Side-chain replacements in a minibinder against a hemerythrin-like protein

The target was a hemerythrin-like domain-containing protein from Streptomycetaceae: MSSDAIVLLKQEHKELQRLFKDYRALDAGELAARSDLAQHIVHDLTVHSYLVDEVLYPQVSAMLRDPAHEALRGYRDHRVIDRLCEEVAGRSPTEPGFTGQVDALLSAATQQMSQEEREWFPQLRAALSRKDLQEIGTRLLAVRETAPRHRAGPVSETPSGAPG

The starting design was an 84-residue minibinder: MSRRERERRRRERVRIKARELLKEIKEAKRRGVPLSASEIRSFRQIAEAALKILESGGFTDPELLEEILRNAAEDFEQLIRRSR

Folding the sequences together gives this model.
């Protein structure tokens, strides 16, 4: 039985929080490890943000057919998270302020995930059937499988060595 | 007003917002609002991260910090309303 969209996204939240905890457990002098983990976090957050903003929200909007619906009002896009990810991605761990920017990213992402679980996801469950949520969940899995870091398995859809 | 002075005012607004959030958390605790330790830590971490960026000298976008803090304040207020 496939999980519904909310179960899948809460699982992604748990995996992200584990990465955040791992990052904060690294010693400040472990610059390479901190940079590698920060870039892993940036990648995973970028994929997560895409799934929520470009797959979940548009499909929920289409299913509800009422732009004033309460379940649409609980949505917050990930523009802030994406901009923090861009800043971290563009910086070296030796640059002034790198640690603070990663801390801000992790804290802002944690808060937004917490708000989604406390406010928006319950609104989605109240507004959509289990079948609707499972349909979205299937779509989320399909889109997630095509993400660049999902190379294992039968769908190696990245044209390897894509130009550019 | 110079570009340097505008940047200083933006940073000061961030400090004010961060400190306001910390004050709201303390007031809610004093009033006995039932907040879990993890909820308190989460909102405190946001405010502290914003202040750390201002102290580091590497900060480049105070408007982003203001938005982070605005979102946090809105969520905190909503959490307070829901706890009753």
């Amino acid at each position: 039985m496939s999980s519904d969209a909310i179960v899948l996204l809460k699982q992604e939240h748990k995996e992200l929080q584990r990465l955040f905890k791992d990052y904060r457990a690294l010693d400040a002098g472990e610059l390479a490890a901190r940079s590698d983990l920060a870039q892993h976090i940036v990648h995973d957050l970028t994929v997560h943000s895409y799934l929520v903003d470009e797959v979940l929200y548009p499909q929920v909007s289409a299913m509800l057919r009422d732009p004033a619906h309460e379940a649409l009002r609980g949505y917050r896009d990930h523009r802030v998270i994406d901009r923090l990810c861009e800043e971290v991605a563009g910086r070296s761990p030796t640059e002034p302020g790198f640690t603070g920017q990663v801390d801000a990213l992790l804290s802002a992402a944690t808060q937004q995930m917490s708000q989604e679980e406390r406010e928006w996801f319950p609104q989605l469950r109240a507004a959509l059937s289990r079948k609707d949520l499972q349909e979205i969940g299937t779509r989320l899995l399909a889109v997630r499988e095509t993400a660049p870091r999902h190379r294992a398995g039968p769908v190696s859809e990245t044209p390897s060595g894509a130009p550019g | 007003m110079s570009r340097r002075e505008r940047e200083r005012r933006r940073r000061e607004r961030v400090r004010i917002k961060a400190r306001e959030l910390l004050k709201e958390i303390k007031e809610a605790k004093r009033r006995g609002v039932p907040l879990s330790a993890s909820e308190i830590r989460s909102f405190r971490q946001i405010a502290e991260a914003a202040l750390k960026i201002l102290e580091s000298g590497g900060f480049t976008d105070p408007e982003l910090l203001e938005e982070i803090l605005r979102n946090a304040a809105e969520d905190f207020e909503q959490l307070i309303r829901r706890s009753r």

The site lay on the target's helices, where nonpolar V80, L84, A104 and A108 sat among charged and polar neighbours. The binder's second helix ran along target G100 to Q111, while its third covered V80 and L84 and formed salt bridges with R76, R79 and E119. Every verdict on binding came from a calculation on a predicted structure, with nothing measured. Each step altered the parent, the best design so far.

The first step replaced S with F at position 38, S with A at 42 and A with G at 49, and predicted affinity fell. Along this second helix, binder position 38 never settled against the target and 42 remained marginal. Glycine lacked the methyl that had rested on target D103 and A104, a plausible cost.

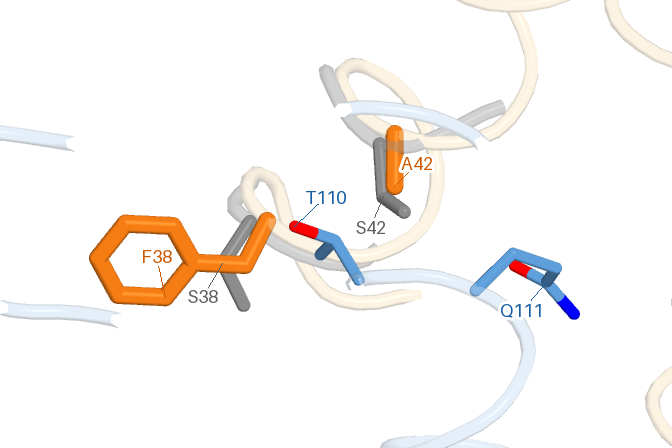
S to A at 42 and S to F at 38 with target T110 and Q111, old side chains in gray, new in orange and target residues in blue. Only one of the repeated predictions is pictured each time, with dashes for its possible hydrogen bonds; the text counts only contacts that most of the models share.

With S to A at position 42, D to A at 75 and R to T at 82, the design was predicted to bind far worse. On the third helix, binder D75 had paired with target R76, hydrogen-bonded to Q111 and touched Q115; alanine only grazed Q111. Binder T82 lost the salt bridge to target E119.

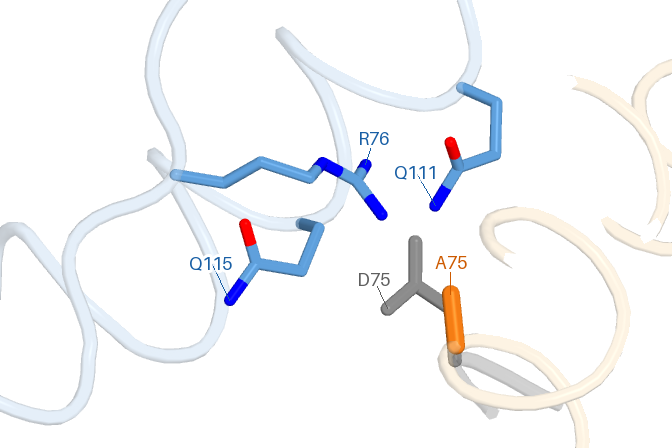
D to A at 75, with target R76, Q111 and Q115.

Q to G at position 45 and E to R at 48 left predicted affinity about level, and the parent was retained. Binder position 45 only brushed the target and 48 made no lasting contact, probably leaving little to lose.

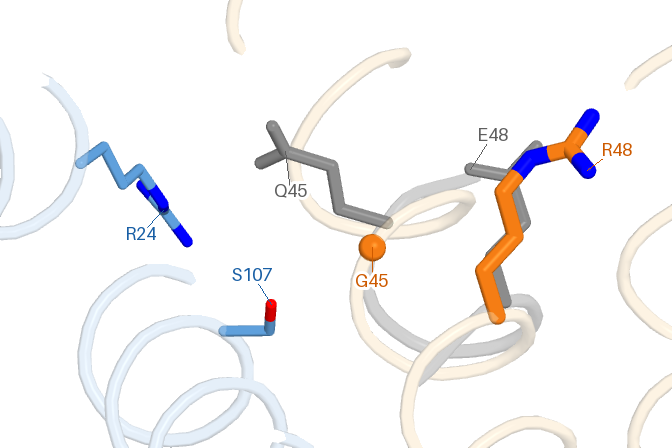
Q to G at 45 and E to R at 48, with target R24 and S107.

After N to F at position 71, D to K at 75 and R to E at 82, the modelled interface deteriorated sharply. Binder F71 left target R76 for V80, A108 and Q112. However, binder K75 lay near target R76 and binder E82 near target E119. These like charges may have outweighed the gains, including a bridge to target R118.

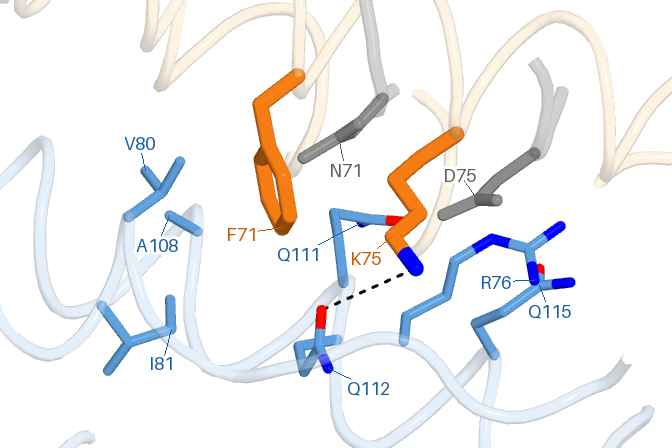
D to K at 75 and N to F at 71, with target R76, V80, A108 and Q112.

E to N at position 39, I to Y at 46 and N to R at 71 were predicted to weaken binding greatly. No reliable arrangement of the complex emerged. Binder I46 had nestled against target S107 and Q111, where tyrosine may have been too bulky.

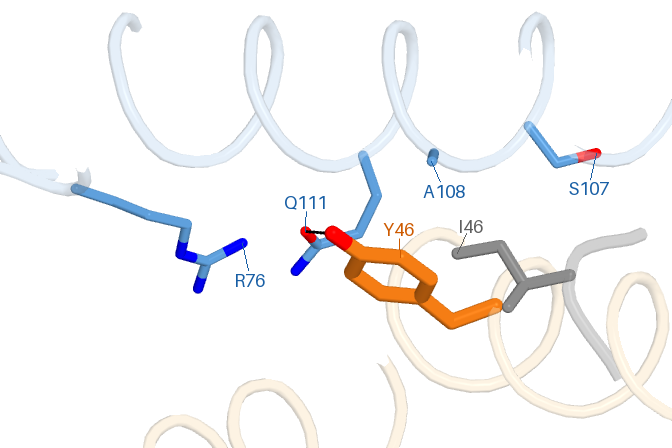
I to Y at 46, with target S107, A108 and Q111.

The next step combined N to Q at position 71 with D to N at 75, and predicted affinity fell steeply. Both binder positions lost contact with target R76, although the uncharged asparagine still hydrogen-bonded to target Q111.

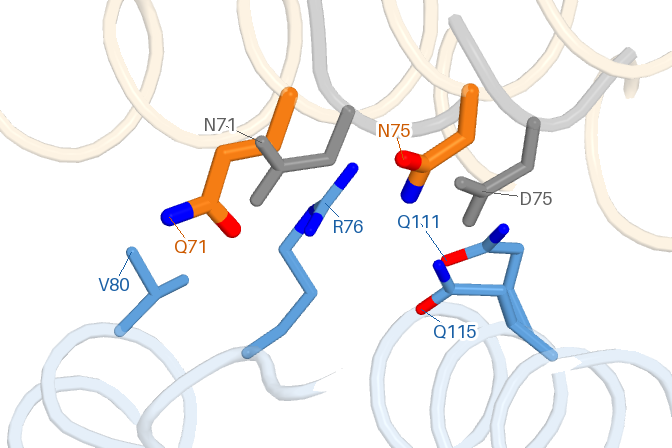
D to N at 75 and N to Q at 71, with target R76, V80 and Q111.

F to L at position 43 and A to W at 49 gave a design predicted to bind worse. Leucine kept contact with target Q111, and tryptophan hydrogen-bonded to the backbone of target G100. Yet binder I46 came off target Q111 and binder I53 off target G100, suggesting that the large ring disturbed its neighbours.

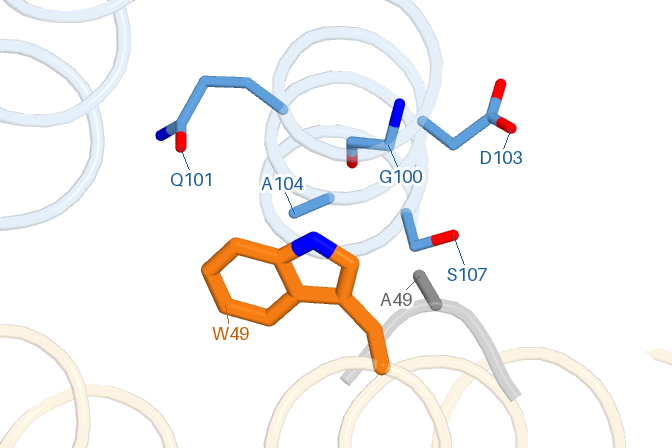
A to W at 49, with target G100, D103 and A104.

F to K at position 59, I to L at 68 and E to A at 77 were predicted to strengthen binding, and this design became the parent. In the binder's loop, K59 lightly touched target E87 and R91, where phenylalanine had made no stable contact. Binder L68 kept target V80 and A108 but left L84, binder A77 stayed clear, and binder E74 gained a bridge to target R76. No single replacement could be credited.

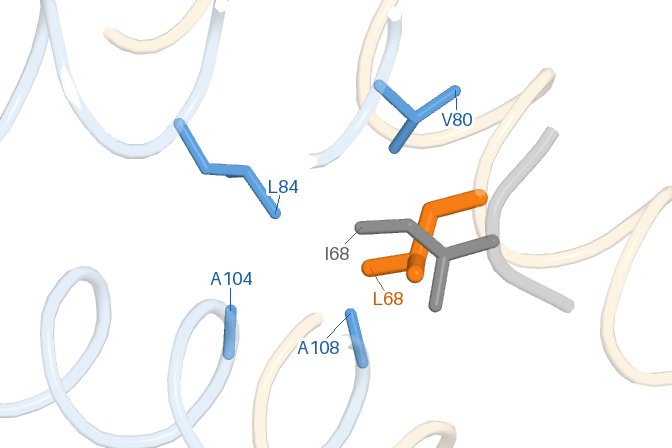
I to L at 68, with target V80, L84 and A108.

With A to D at position 49, G to F at 58 and D to E at 75, predicted affinity fell far below the new parent's. Binder D49 placed a negative charge beside target D103, which lost its bridge to binder K52, so repulsion was a likely contributor. Binder E75 traded target R76 for R118, and the loop's new phenylalanine spread over target R91, P96 and their neighbours.

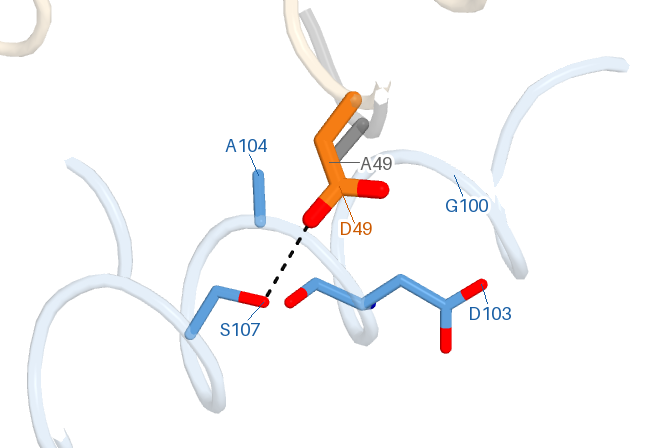
A to D at 49, with target D103, A104 and S107.

K to Y at position 59, D to Y at 61 and D to N at 75 made the modelled interface much worse. The binder's loop gained hydrogen bonds to target E87 and R91, but the aspartates' salt bridges to target R83 and R76 disappeared. The new hydrogen bonds apparently did not compensate.

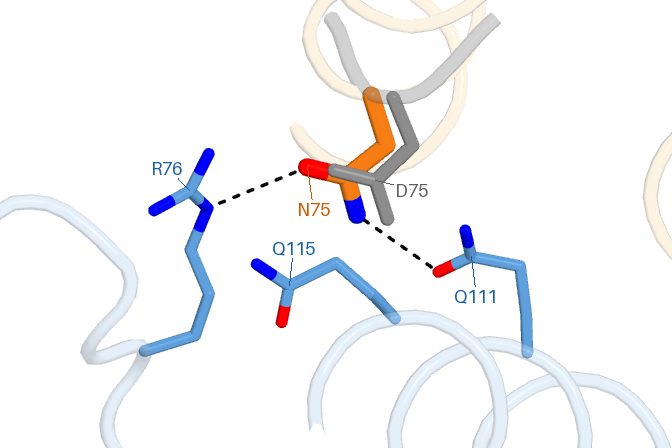
D to N at 75, with target R76, Q111 and Q115.

N to G at position 71 and R to N at 82 made little difference to predicted binding and were not kept. Glycine gave up target R76, while asparagine held target E119 through a hydrogen bond instead of a salt bridge. Neither original side chain seemed essential.

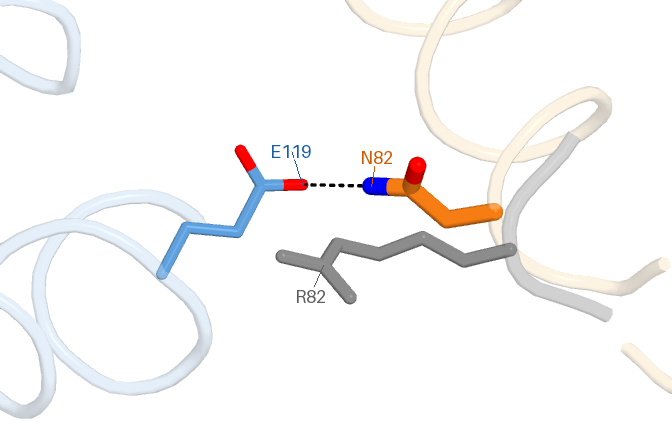
R to N at 82, with target E119.

After Q to G at position 45 and D to Y at 75, predicted affinity rose, and both replacements passed into the parent. Binder Y75 exchanged the bridge to target R76 for contact with Q115 and E119, hydrogen-bonding to the latter. A ring tipped with a hydroxyl can both cover and bond to such polar side chains. Binder S42 also settled against target T110 and Q111, so the nearby glycine may have contributed.

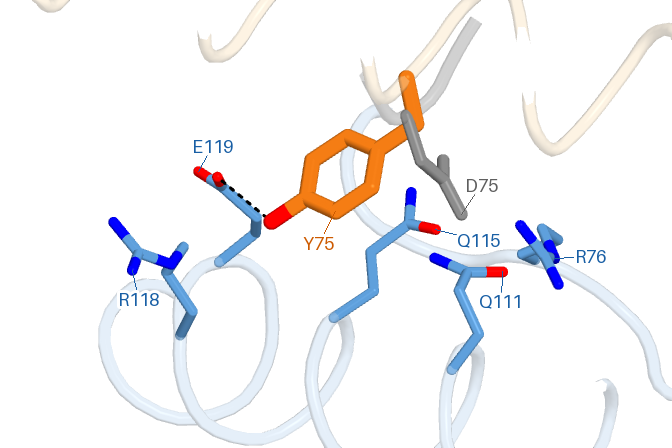
D to Y at 75, with target R76, Q115 and E119.

L to T at position 35, F to L at 43 and I to T at 46 were predicted to weaken binding. Binder T46 hydrogen-bonded to target Q111 but lost isoleucine's fit against S107, A108 and Q111. Binder L43 scarcely reached target Q111, and position 35 had been peripheral. Reduced nonpolar packing was the likely cause.

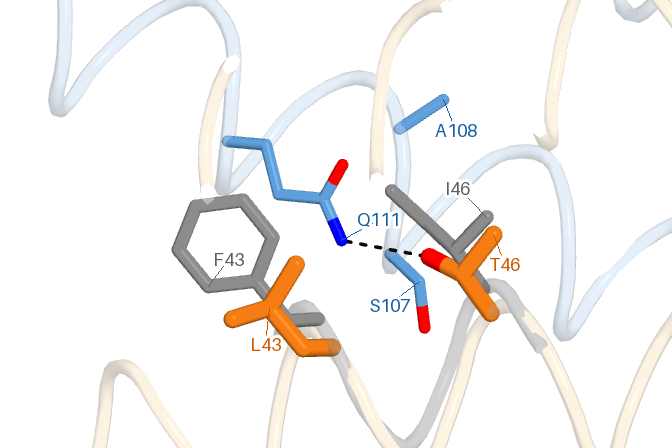
I to T at 46 and F to L at 43, with target S107, A108 and Q111.

With K to N at position 52, Y to N at 75 and R to K at 82, predicted affinity held roughly steady, and the parent stood. Binder N52 lost the bridge to target D103, while binder K82 preserved the one to E119. Binder N75 hydrogen-bonded to target R76 and Q111. The contacts did not explain why asparagine was tolerated here after accompanying large losses earlier.

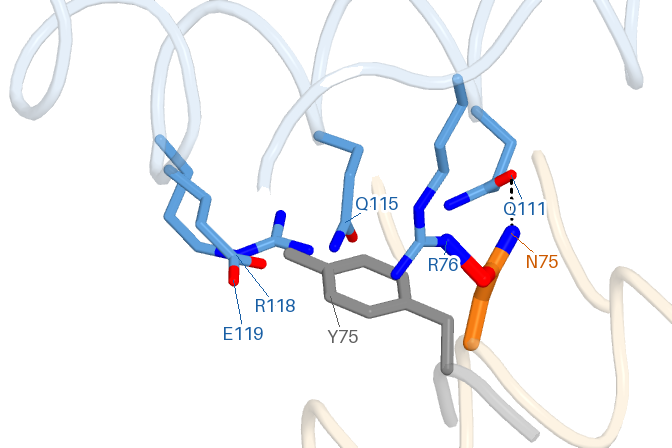
Y to N at 75, with target R76, Q111 and E119.

E to N at position 39, N to Q at 71 and R to Y at 82 were predicted to bind about as well as the parent, which remained. Binder N39 swapped a bridge to target R118 for a hydrogen bond to S114. Binder positions 75 and 82 both left target E119, suggesting that those contacts were dispensable.

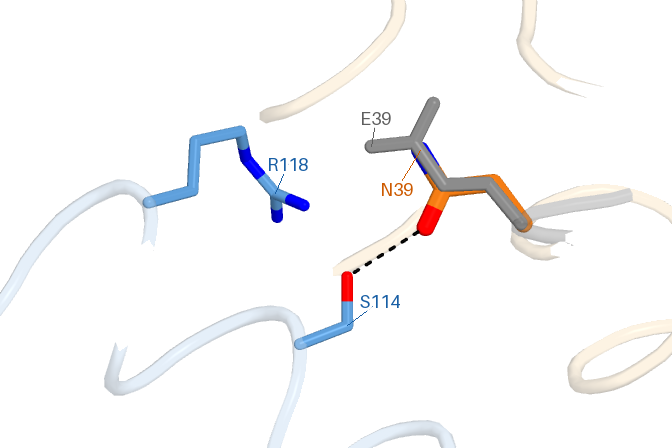
E to N at 39, with target S114 and R118.

Following S to N at position 42, I to T at 53 and R to K at 82, the modelled interface deteriorated. Binder N42 and T53 hydrogen-bonded to the target backbone at S107 and G100, respectively, and lysine kept the bridge to target E119. Isoleucine's lost packing against target G100 and Q101 may have mattered more.

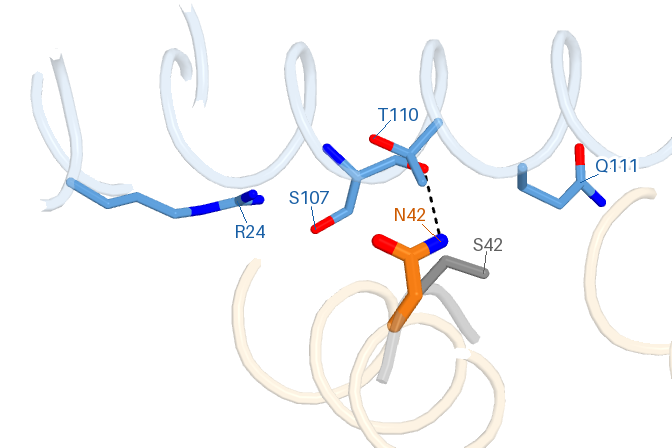
S to N at 42, with target S107, T110 and Q111.

F to M at position 43, I to K at 53 and E to D at 67 were predicted to weaken binding severely. The binder could not be placed reliably, leaving the cause uncertain. Lysine may have brought charge against target G100 and Q101, and the shorter aspartate may have missed target R79 and R83.

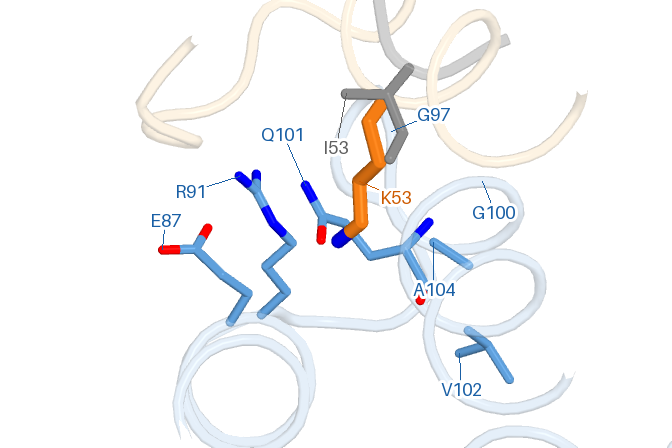
I to K at 53, overlaid on the parent's pose, with target G100 and Q101.

The best design, predicted to bind far better than the start, carried Q to G at 45, F to K at 59, I to L at 68, D to Y at 75 and E to A at 77.

Its sequence was: MSRRERERRRRERVRIKARELLKEIKEAKRRGVPLSASEIRSFRGIAEAALKILESGGKTDPELLEELLRNAAEYFAQLIRRSR

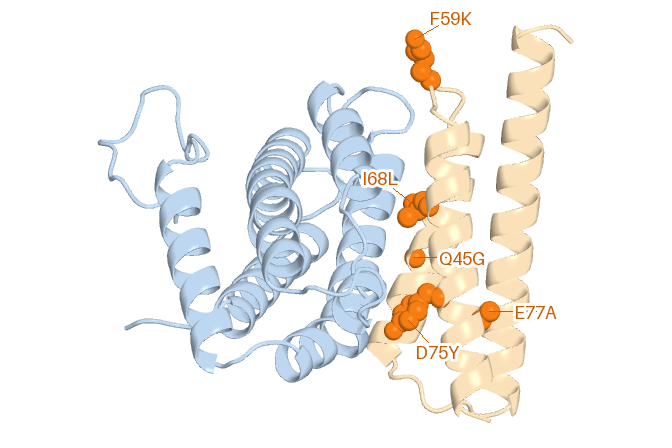
The final complex, with the target pale blue, the binder pale orange and side chains differing from the start as orange spheres.

Because replacements always came in groups, preferences at single positions remained inferences. The predictions favored a nonpolar face on the binder's second helix, with F43, I46, a small A49 and I53 lying along target G100 to Q111. The best design also set leucines 64 and 68 over target V80, acidic D61 and E67 against the target's R79 and R83 patch, and the backbone of binder K59 against target R91.

At binder position 75 the predictions favored tyrosine, alongside glycine at 45, while aspartate and asparagine served in some settings. Binder positions 39, 52, 71 and 82 tolerated some variety. The predictions argued against placing like charges beside target R76 or D103, changing the size of binder A49, and trading the second helix's nonpolar packing for hydrogen bonds.